Reshaping a nanobody against an archaeal winged helix domain

The target is an ArnR1-like winged helix-turn-helix domain-containing protein from a Thorarchaeota archaeon, possibly just one domain of it. Its binding site spans helices, strands and loops, mixing charged side chains with aromatic and aliphatic ones.

Target sequence: MNIQYISQPRVKELLLQLKWGDRFEEEMREALEAIHESELDFEQIKRELTESGLVLQLRGEGGNPYLALTDMGQAIADLLHEIEFILTPR

Starting nanobody: QVQLVESGGGLVQAGGSLRLSCAASGSTSGIKSVGWYRQAPGKQRELVAVISSDGRKGYADSVEGRSTISSDNAKNTVYLQLSSLKPEDTAVYYCNAKKYDEDRGYLLYRYWGQGTQVTVSS

The two are predicted to dock like this:
Amino acid sequence: MNIQYISQPRVKELLLQLKWGDRFEEEMREALEAIHESELDFEQIKRELTESGLVLQLRGEGGNPYLALTDMGQAIADLLHEIEFILTPR
Amino acid sequence: QVQLVESGGGLVQAGGSLRLSCAASGSTSGIKSVGWYRQAPGKQRELVAVISSDGRKGYADSVEGRSTISSDNAKNTVYLQLSSLKPEDTAVYYCNAKKYDEDRGYLLYRYWGQGTQVTVSS
């Protein structure tokens, strides 16, 4: 796991969306598929982030697959948000 | 600035039930989620269940179908109902709250309670 991987459009988007709250896997899959600049699919990203200890898979309402950030994943997502905030012209 | 106090732990027979309580006090506005974690002797702390401020709930596979997380906003209290308890559920259970900073909403603060012991005998 490195900064080049985390900077990829779909990976960054997943982390930034989960920063604001947990999401069902289907919601995340749909959001990431709308981003055309990446060859990584949702299952590859989920697997890598889970294995690296950034994301947890849980069971939401109806037993549906559901994603949350770990403490480490939250820290990374917060830093990504701060970087993008600082780089946004004011 | 958030204080969390767990209660409701104790000794229970396998197959039994317990309701754990997490009472929050202090600056509780802005809490985004409350989670229950547990740590058994010699094991890493693990997430058990989480409830977010929008009412969404998530459960670890190990307790799915045997646990219910809920909140009483009037009392600033989150509950974890555990049922069909097994000896492997024996652990110290901790409550955790995640709150965004009022001025810099991207900064996340995490608050922990002291823990409550759950012991399940066979």

Numbering runs sequentially along each chain, and every mutation is in the nanobody, whose binding loops are CDR1, CDR2 and CDR3. All structures and binding effects here are computed, not measured, and may be mistaken.

1. What does p.Gly58Lys do in CDR2, where glycine only grazes target Leu58, Arg59 and Tyr66? Prediction: binding is weaker than for the starting design, and the candidate has no reliable pose. A long side chain may not fit against the target's strands.

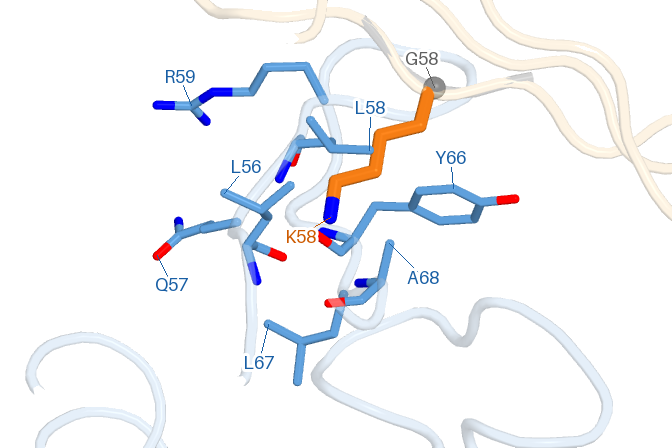
p.Gly58Lys overlaid on the earlier pose near target Leu58, Arg59 and Tyr66, with the old side chain gray, the new one orange and target residues blue. In every panel, a dashed line is a polar contact in that particular model; only those that persist from model to model count as bonds in the text.

2. How does p.Gly58Gln fare together with p.Leu108Gln, which replaces a CDR3 leucine resting on target Gln74? Prediction: the pair ranks lower, and its placement is uncertain. Crowding at 58 or lost hydrophobic contact at 108 could be responsible.

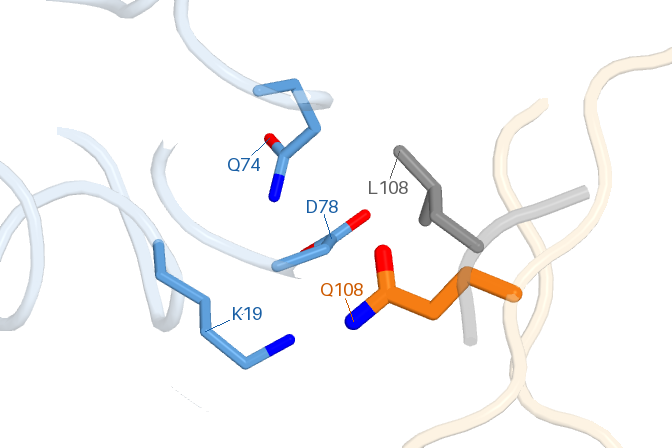
p.Leu108Gln overlaid on the earlier pose near target Lys19, Gln74 and Asp78.

3. What about p.Gly58Asn alone, at the same lightly touching position? Prediction: computed binding goes down, again without a dependable pose. Even a modest, uncharged side chain is disfavored, suggesting a need for glycine's small size or backbone flexibility.

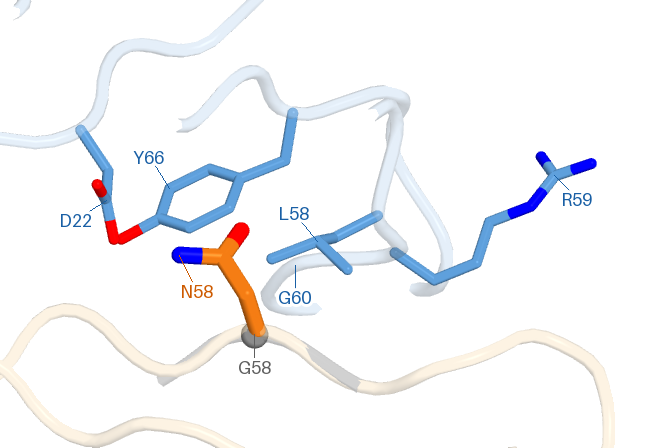
p.Gly58Asn overlaid on the earlier pose near target Leu58, Arg59 and Tyr66.

4. What follows from p.Ser33Arg in CDR1, where serine makes no lasting target contact? Prediction: the modelled interface improves. Arginine lies against target Asp22 and forms a salt bridge with it, probably because it has both the reach and the complementary charge. This becomes the best design so far.

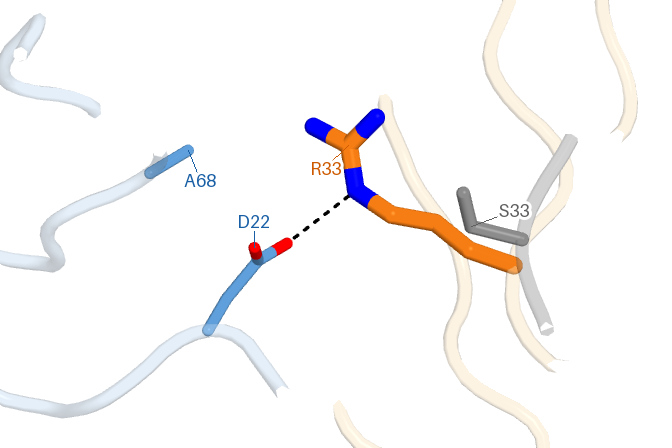
p.Ser33Arg beside target Asp22 and Ala68.

5. How do p.Val50Ile and p.Ser52Arg affect CDR2? Both original residues brush target Asp22 and Tyr66, and the valine also brushes Leu58. Prediction: the pair is neutral and is not kept. Ile50 rests on target Asp22 and Leu58, while Arg52 hydrogen-bonds to the Asp22 backbone. Arg52 also sits near the target's positive Arg23, which may cancel those gains.

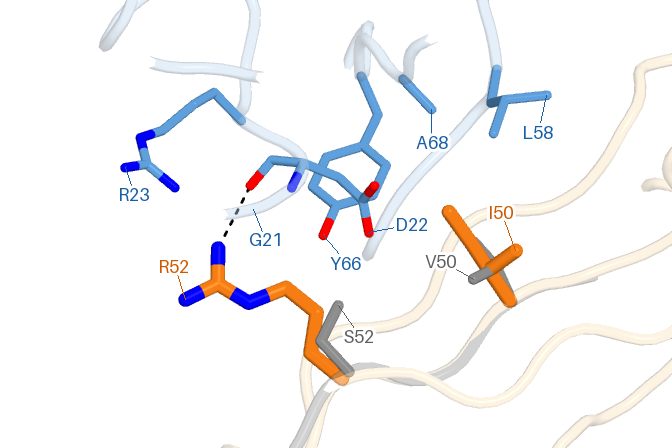
p.Val50Ile and p.Ser52Arg near target Asp22, Arg23, Leu58 and Tyr66.

6. What happens when p.Val50Pro at that position accompanies p.Lys98Arg, whose CDR3 lysine now only skims target Asp71 and Gln74? Prediction: binding is stronger, and both mutations are carried forward. Pro50 nestles against target Asp22 and Leu58, and Arg98 contacts and hydrogen-bonds to Gln74. Closer packing or arginine's broader hydrogen-bonding group could explain the gain.

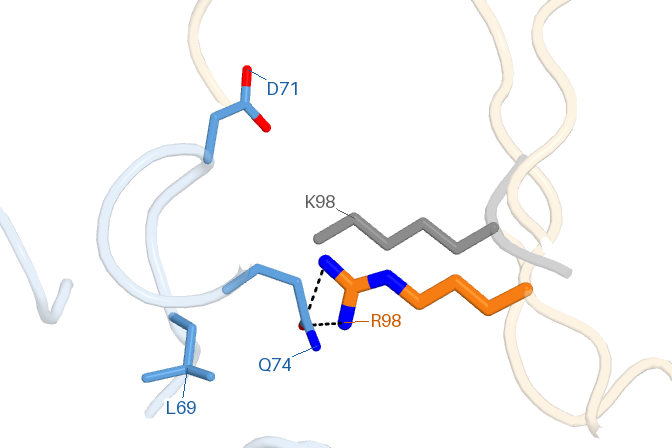
p.Lys98Arg beside target Leu69, Asp71 and Gln74.

7. What is the effect of p.Tyr106Phe in CDR3? The tyrosine lies against target Trp20, His81 and Phe85, and its backbone hydrogen-bonds to Lys19. Prediction: the rank is about the same, so tyrosine stays. Phenylalanine preserves all these contacts, suggesting that the hydroxyl adds little.

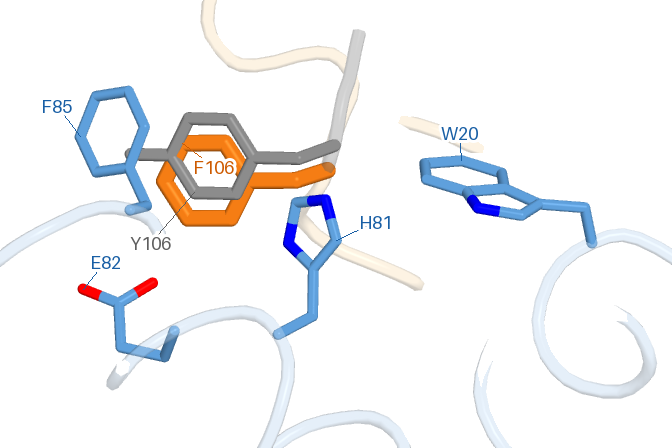
p.Tyr106Phe among target Trp20, His81, Glu82 and Phe85.

8. Does p.Leu108Ile matter, with leucine now only loosely touching target Lys19, Gln74 and Asp78? Prediction: computed binding is essentially unchanged, and the mutation is set aside. Isoleucine settles against target Lys19, but this exchange of similar hydrophobic side chains apparently adds little.

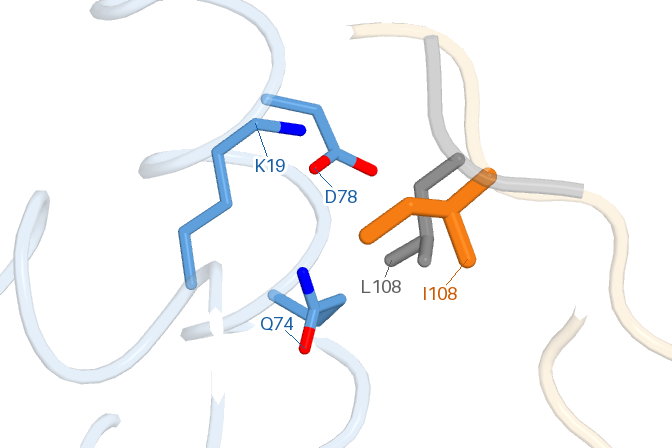
p.Leu108Ile near target Lys19, Gln74 and Asp78.

9. What comes of p.Arg56His with p.Tyr106Asn? In CDR2, Arg56 forms a salt bridge with target Glu27 and leans on Phe24, close to Arg23. Tyr106 holds its aromatic contacts and backbone bond. Prediction: the modelled interface deteriorates sharply. His56 touches target Phe24 and Tyr66 but lacks the salt bridge, and Asn106 retains only Trp20. Either loss could be costly.

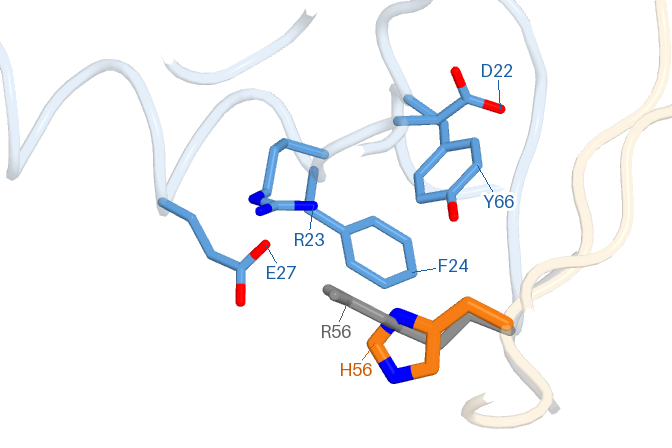
p.Arg56His near target Arg23, Phe24, Glu27 and Tyr66.

10. How do p.Arg56Gln, p.Lys57Leu and p.Gly105Trp fare together? Arg56 pairs with target Glu27, Lys57 skims target Arg59, Gly60, Glu61 and Tyr66, and CDR3's Gly105 grazes target Trp20. Prediction: the candidate ranks far lower, with no convincing pose. Removing two positive charges or adding bulk at 105 might be the cause.

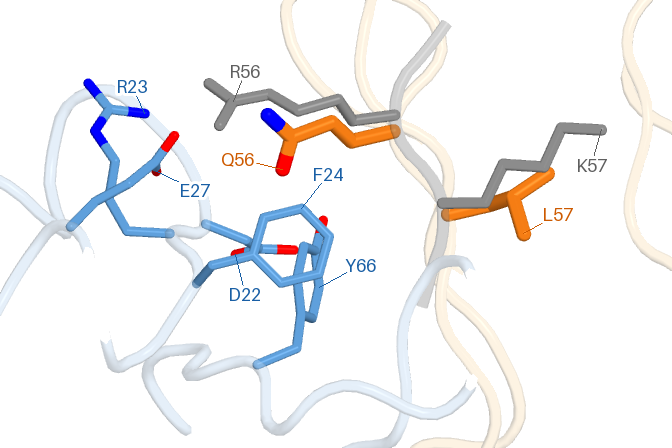
p.Arg56Gln and p.Lys57Leu with target Arg23, Phe24, Glu27 and Tyr66.

11. What about p.Lys32Leu, p.Tyr100Pro and p.Leu108Ile? Lys32 in CDR1 has no stable contact. Tyr100 in CDR3 rests on target Trp20 and hydrogen-bonds to the Lys19 and Trp20 backbone, while Leu108 remains loosely engaged. Prediction: the trio is beneficial and becomes the best design so far. Leu32 and Ile108 both meet target Trp20, and Ile108 also meets Lys19, while Pro100 gives up the hydrogen bonds. Hydrophobic cover around the tryptophan may outweigh that loss, though no single mutation can be credited.

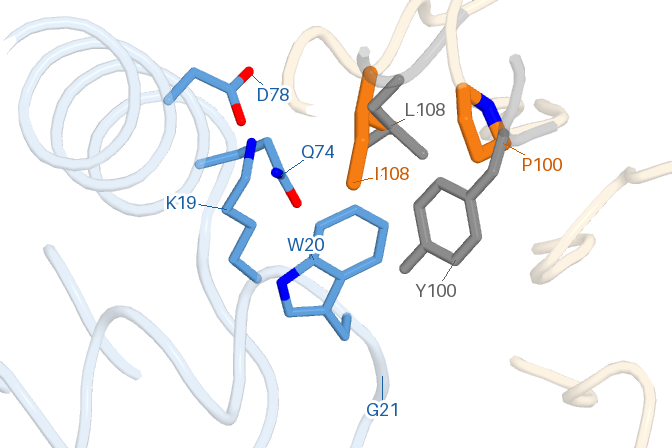
p.Leu108Ile and p.Tyr100Pro near target Lys19, Trp20, Gln74 and Asp78.

12. What do p.Arg56Ile and p.Arg98Phe do? Arg56 pairs with target Glu27, and Arg98 hydrogen-bonds to target Gln74 and the Leu69 backbone. Prediction: binding is much weaker. Ile56 rests on target Phe24 and Phe98 on Gln74, but neither can make arginine's polar bonds, a likely cost. The nanobody's framework Leu47 also loses target Leu56 and Leu58.

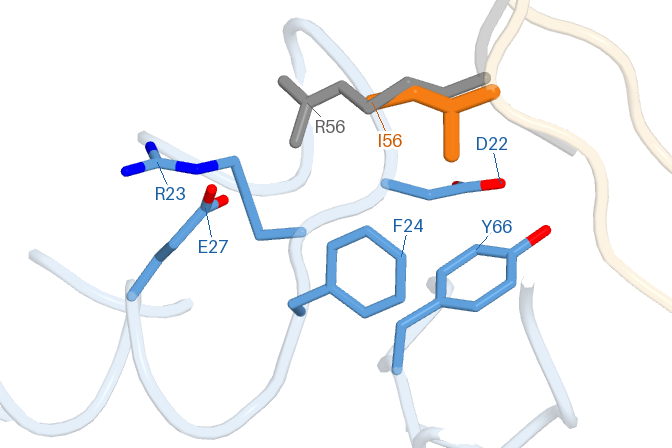
p.Arg56Ile near target Arg23, Phe24, Glu27 and Tyr66.

13. How does p.Arg33Asn combine with p.Gly58Arg? Arg33 bridges to target Asp22, while Gly58 lightly touches target Arg59, Gly60 and Tyr66. Prediction: computed binding falls steeply, and no trustworthy pose emerges. The pair removes a salt bridge and adds bulk at 58, and both may contribute.

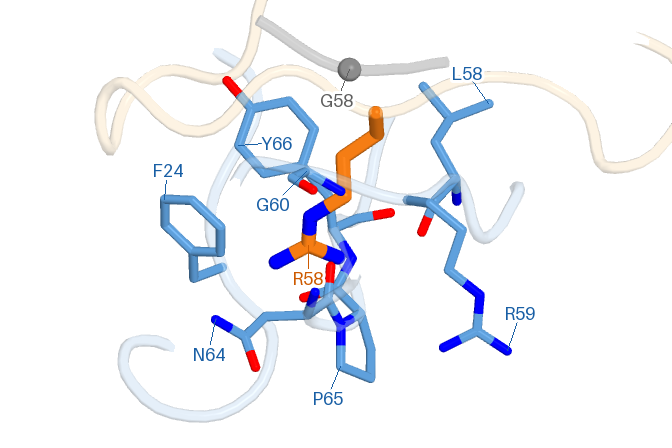
p.Gly58Arg overlaid on the earlier pose near target Leu58, Arg59, Gly60 and Tyr66.

14. What does p.Arg110Glu do in CDR3, where arginine forms a salt bridge with target Asp71? Prediction: the reversal is roughly neutral and is not adopted. Glu110 sits near the like-charged target Asp78, and the nanobody's Arg104 loses its bridge to target Glu82. The contacts do not explain why this costs so little.

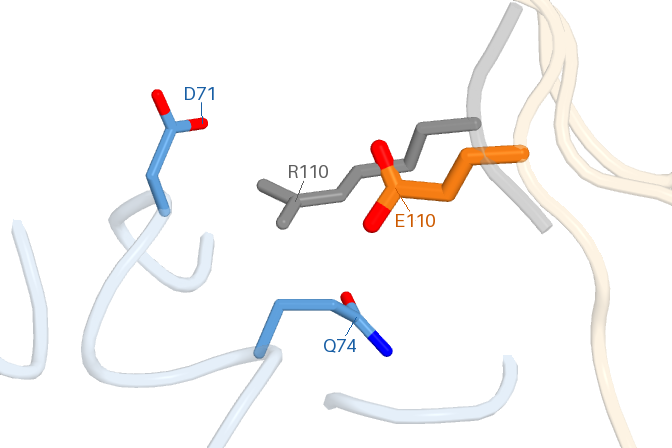
p.Arg110Glu near target Asp71 and Gln74.

15. What happens with p.Gly58Asp and p.Gly105Arg, replacing glycines that skim the target's strands and Trp20, respectively? Prediction: the pair is strongly deleterious, leaving the pose unresolved. This fits a lack of room at 58, although 105 could share the blame.

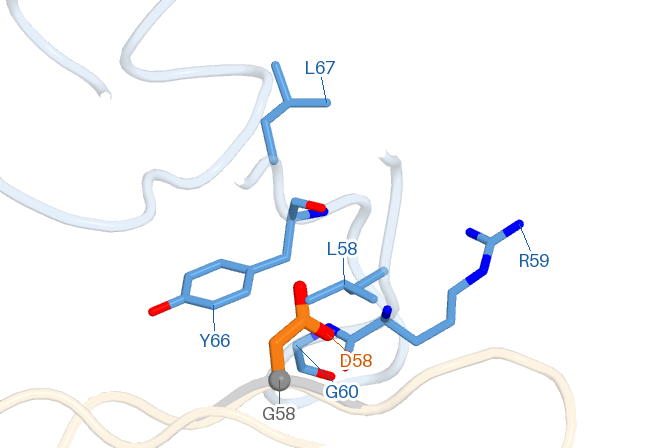
p.Gly58Asp overlaid on the earlier pose near target Leu58, Arg59, Gly60 and Tyr66.

16. What does p.Tyr106Phe do in the present background? Tyrosine now lies against target His81, Glu82 and Phe85, with its backbone bonded to Lys19. Prediction: the candidate ranks higher and is kept. Phenylalanine preserves those contacts. Nearby, the nanobody's Gly105 gains a backbone bond to target Lys19, and Arg104 trades its Glu82 bridge for contact with Phe85. Since this mutation was neutral in candidate 7, the benefit may depend on the three mutations adopted since.

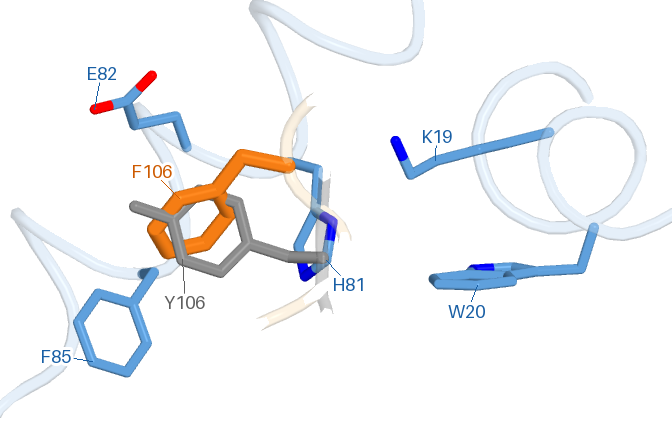
p.Tyr106Phe among target Lys19, Trp20, His81, Glu82 and Phe85.

Candidate 16 is the overall best, with a confidently modelled interface and much stronger predicted binding than the start. It carries p.Lys32Leu, p.Ser33Arg, p.Val50Pro, p.Lys98Arg, p.Tyr100Pro, p.Tyr106Phe and p.Leu108Ile.

Final nanobody: QVQLVESGGGLVQAGGSLRLSCAASGSTSGILRVGWYRQAPGKQRELVAPISSDGRKGYADSVEGRSTISSDNAKNTVYLQLSSLKPEDTAVYYCNARKPDEDRGFLIYRYWGQGTQVTVSS

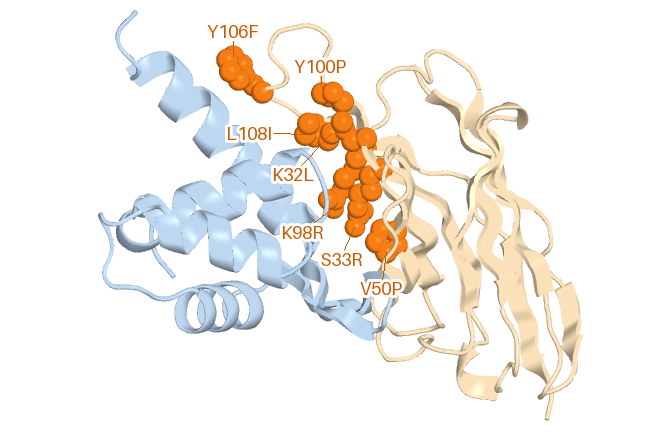
The final complex, with the target pale blue, the nanobody pale orange and side chains that differ from the start as orange spheres.

What does this target want from a binder? The predictions favor arginines facing its acidic and polar residues: nanobody position 33 for target Asp22, 56 for Glu27, and 98 for Asp71 and Gln74. Only the first is tested by itself, and the arginine at 110 appears dispensable.

They also favor nonpolar contact: Leu32 and Pro100 around target Trp20, Ile108 along Lys19, and an aromatic ring at 106, preferably phenylalanine in this background, against His81, Glu82 and Phe85. On the target's strands, the nanobody's Leu47 and Pro50 cover Leu58, while its Tyr59 bonds backbone to backbone with Arg59.

Above all, the predictions favor keeping glycine at nanobody position 58, since every candidate that replaces it loses a reliable pose. Replacing Arg56 or enlarging Gly105 also looks best avoided, though that evidence comes only from combined mutations.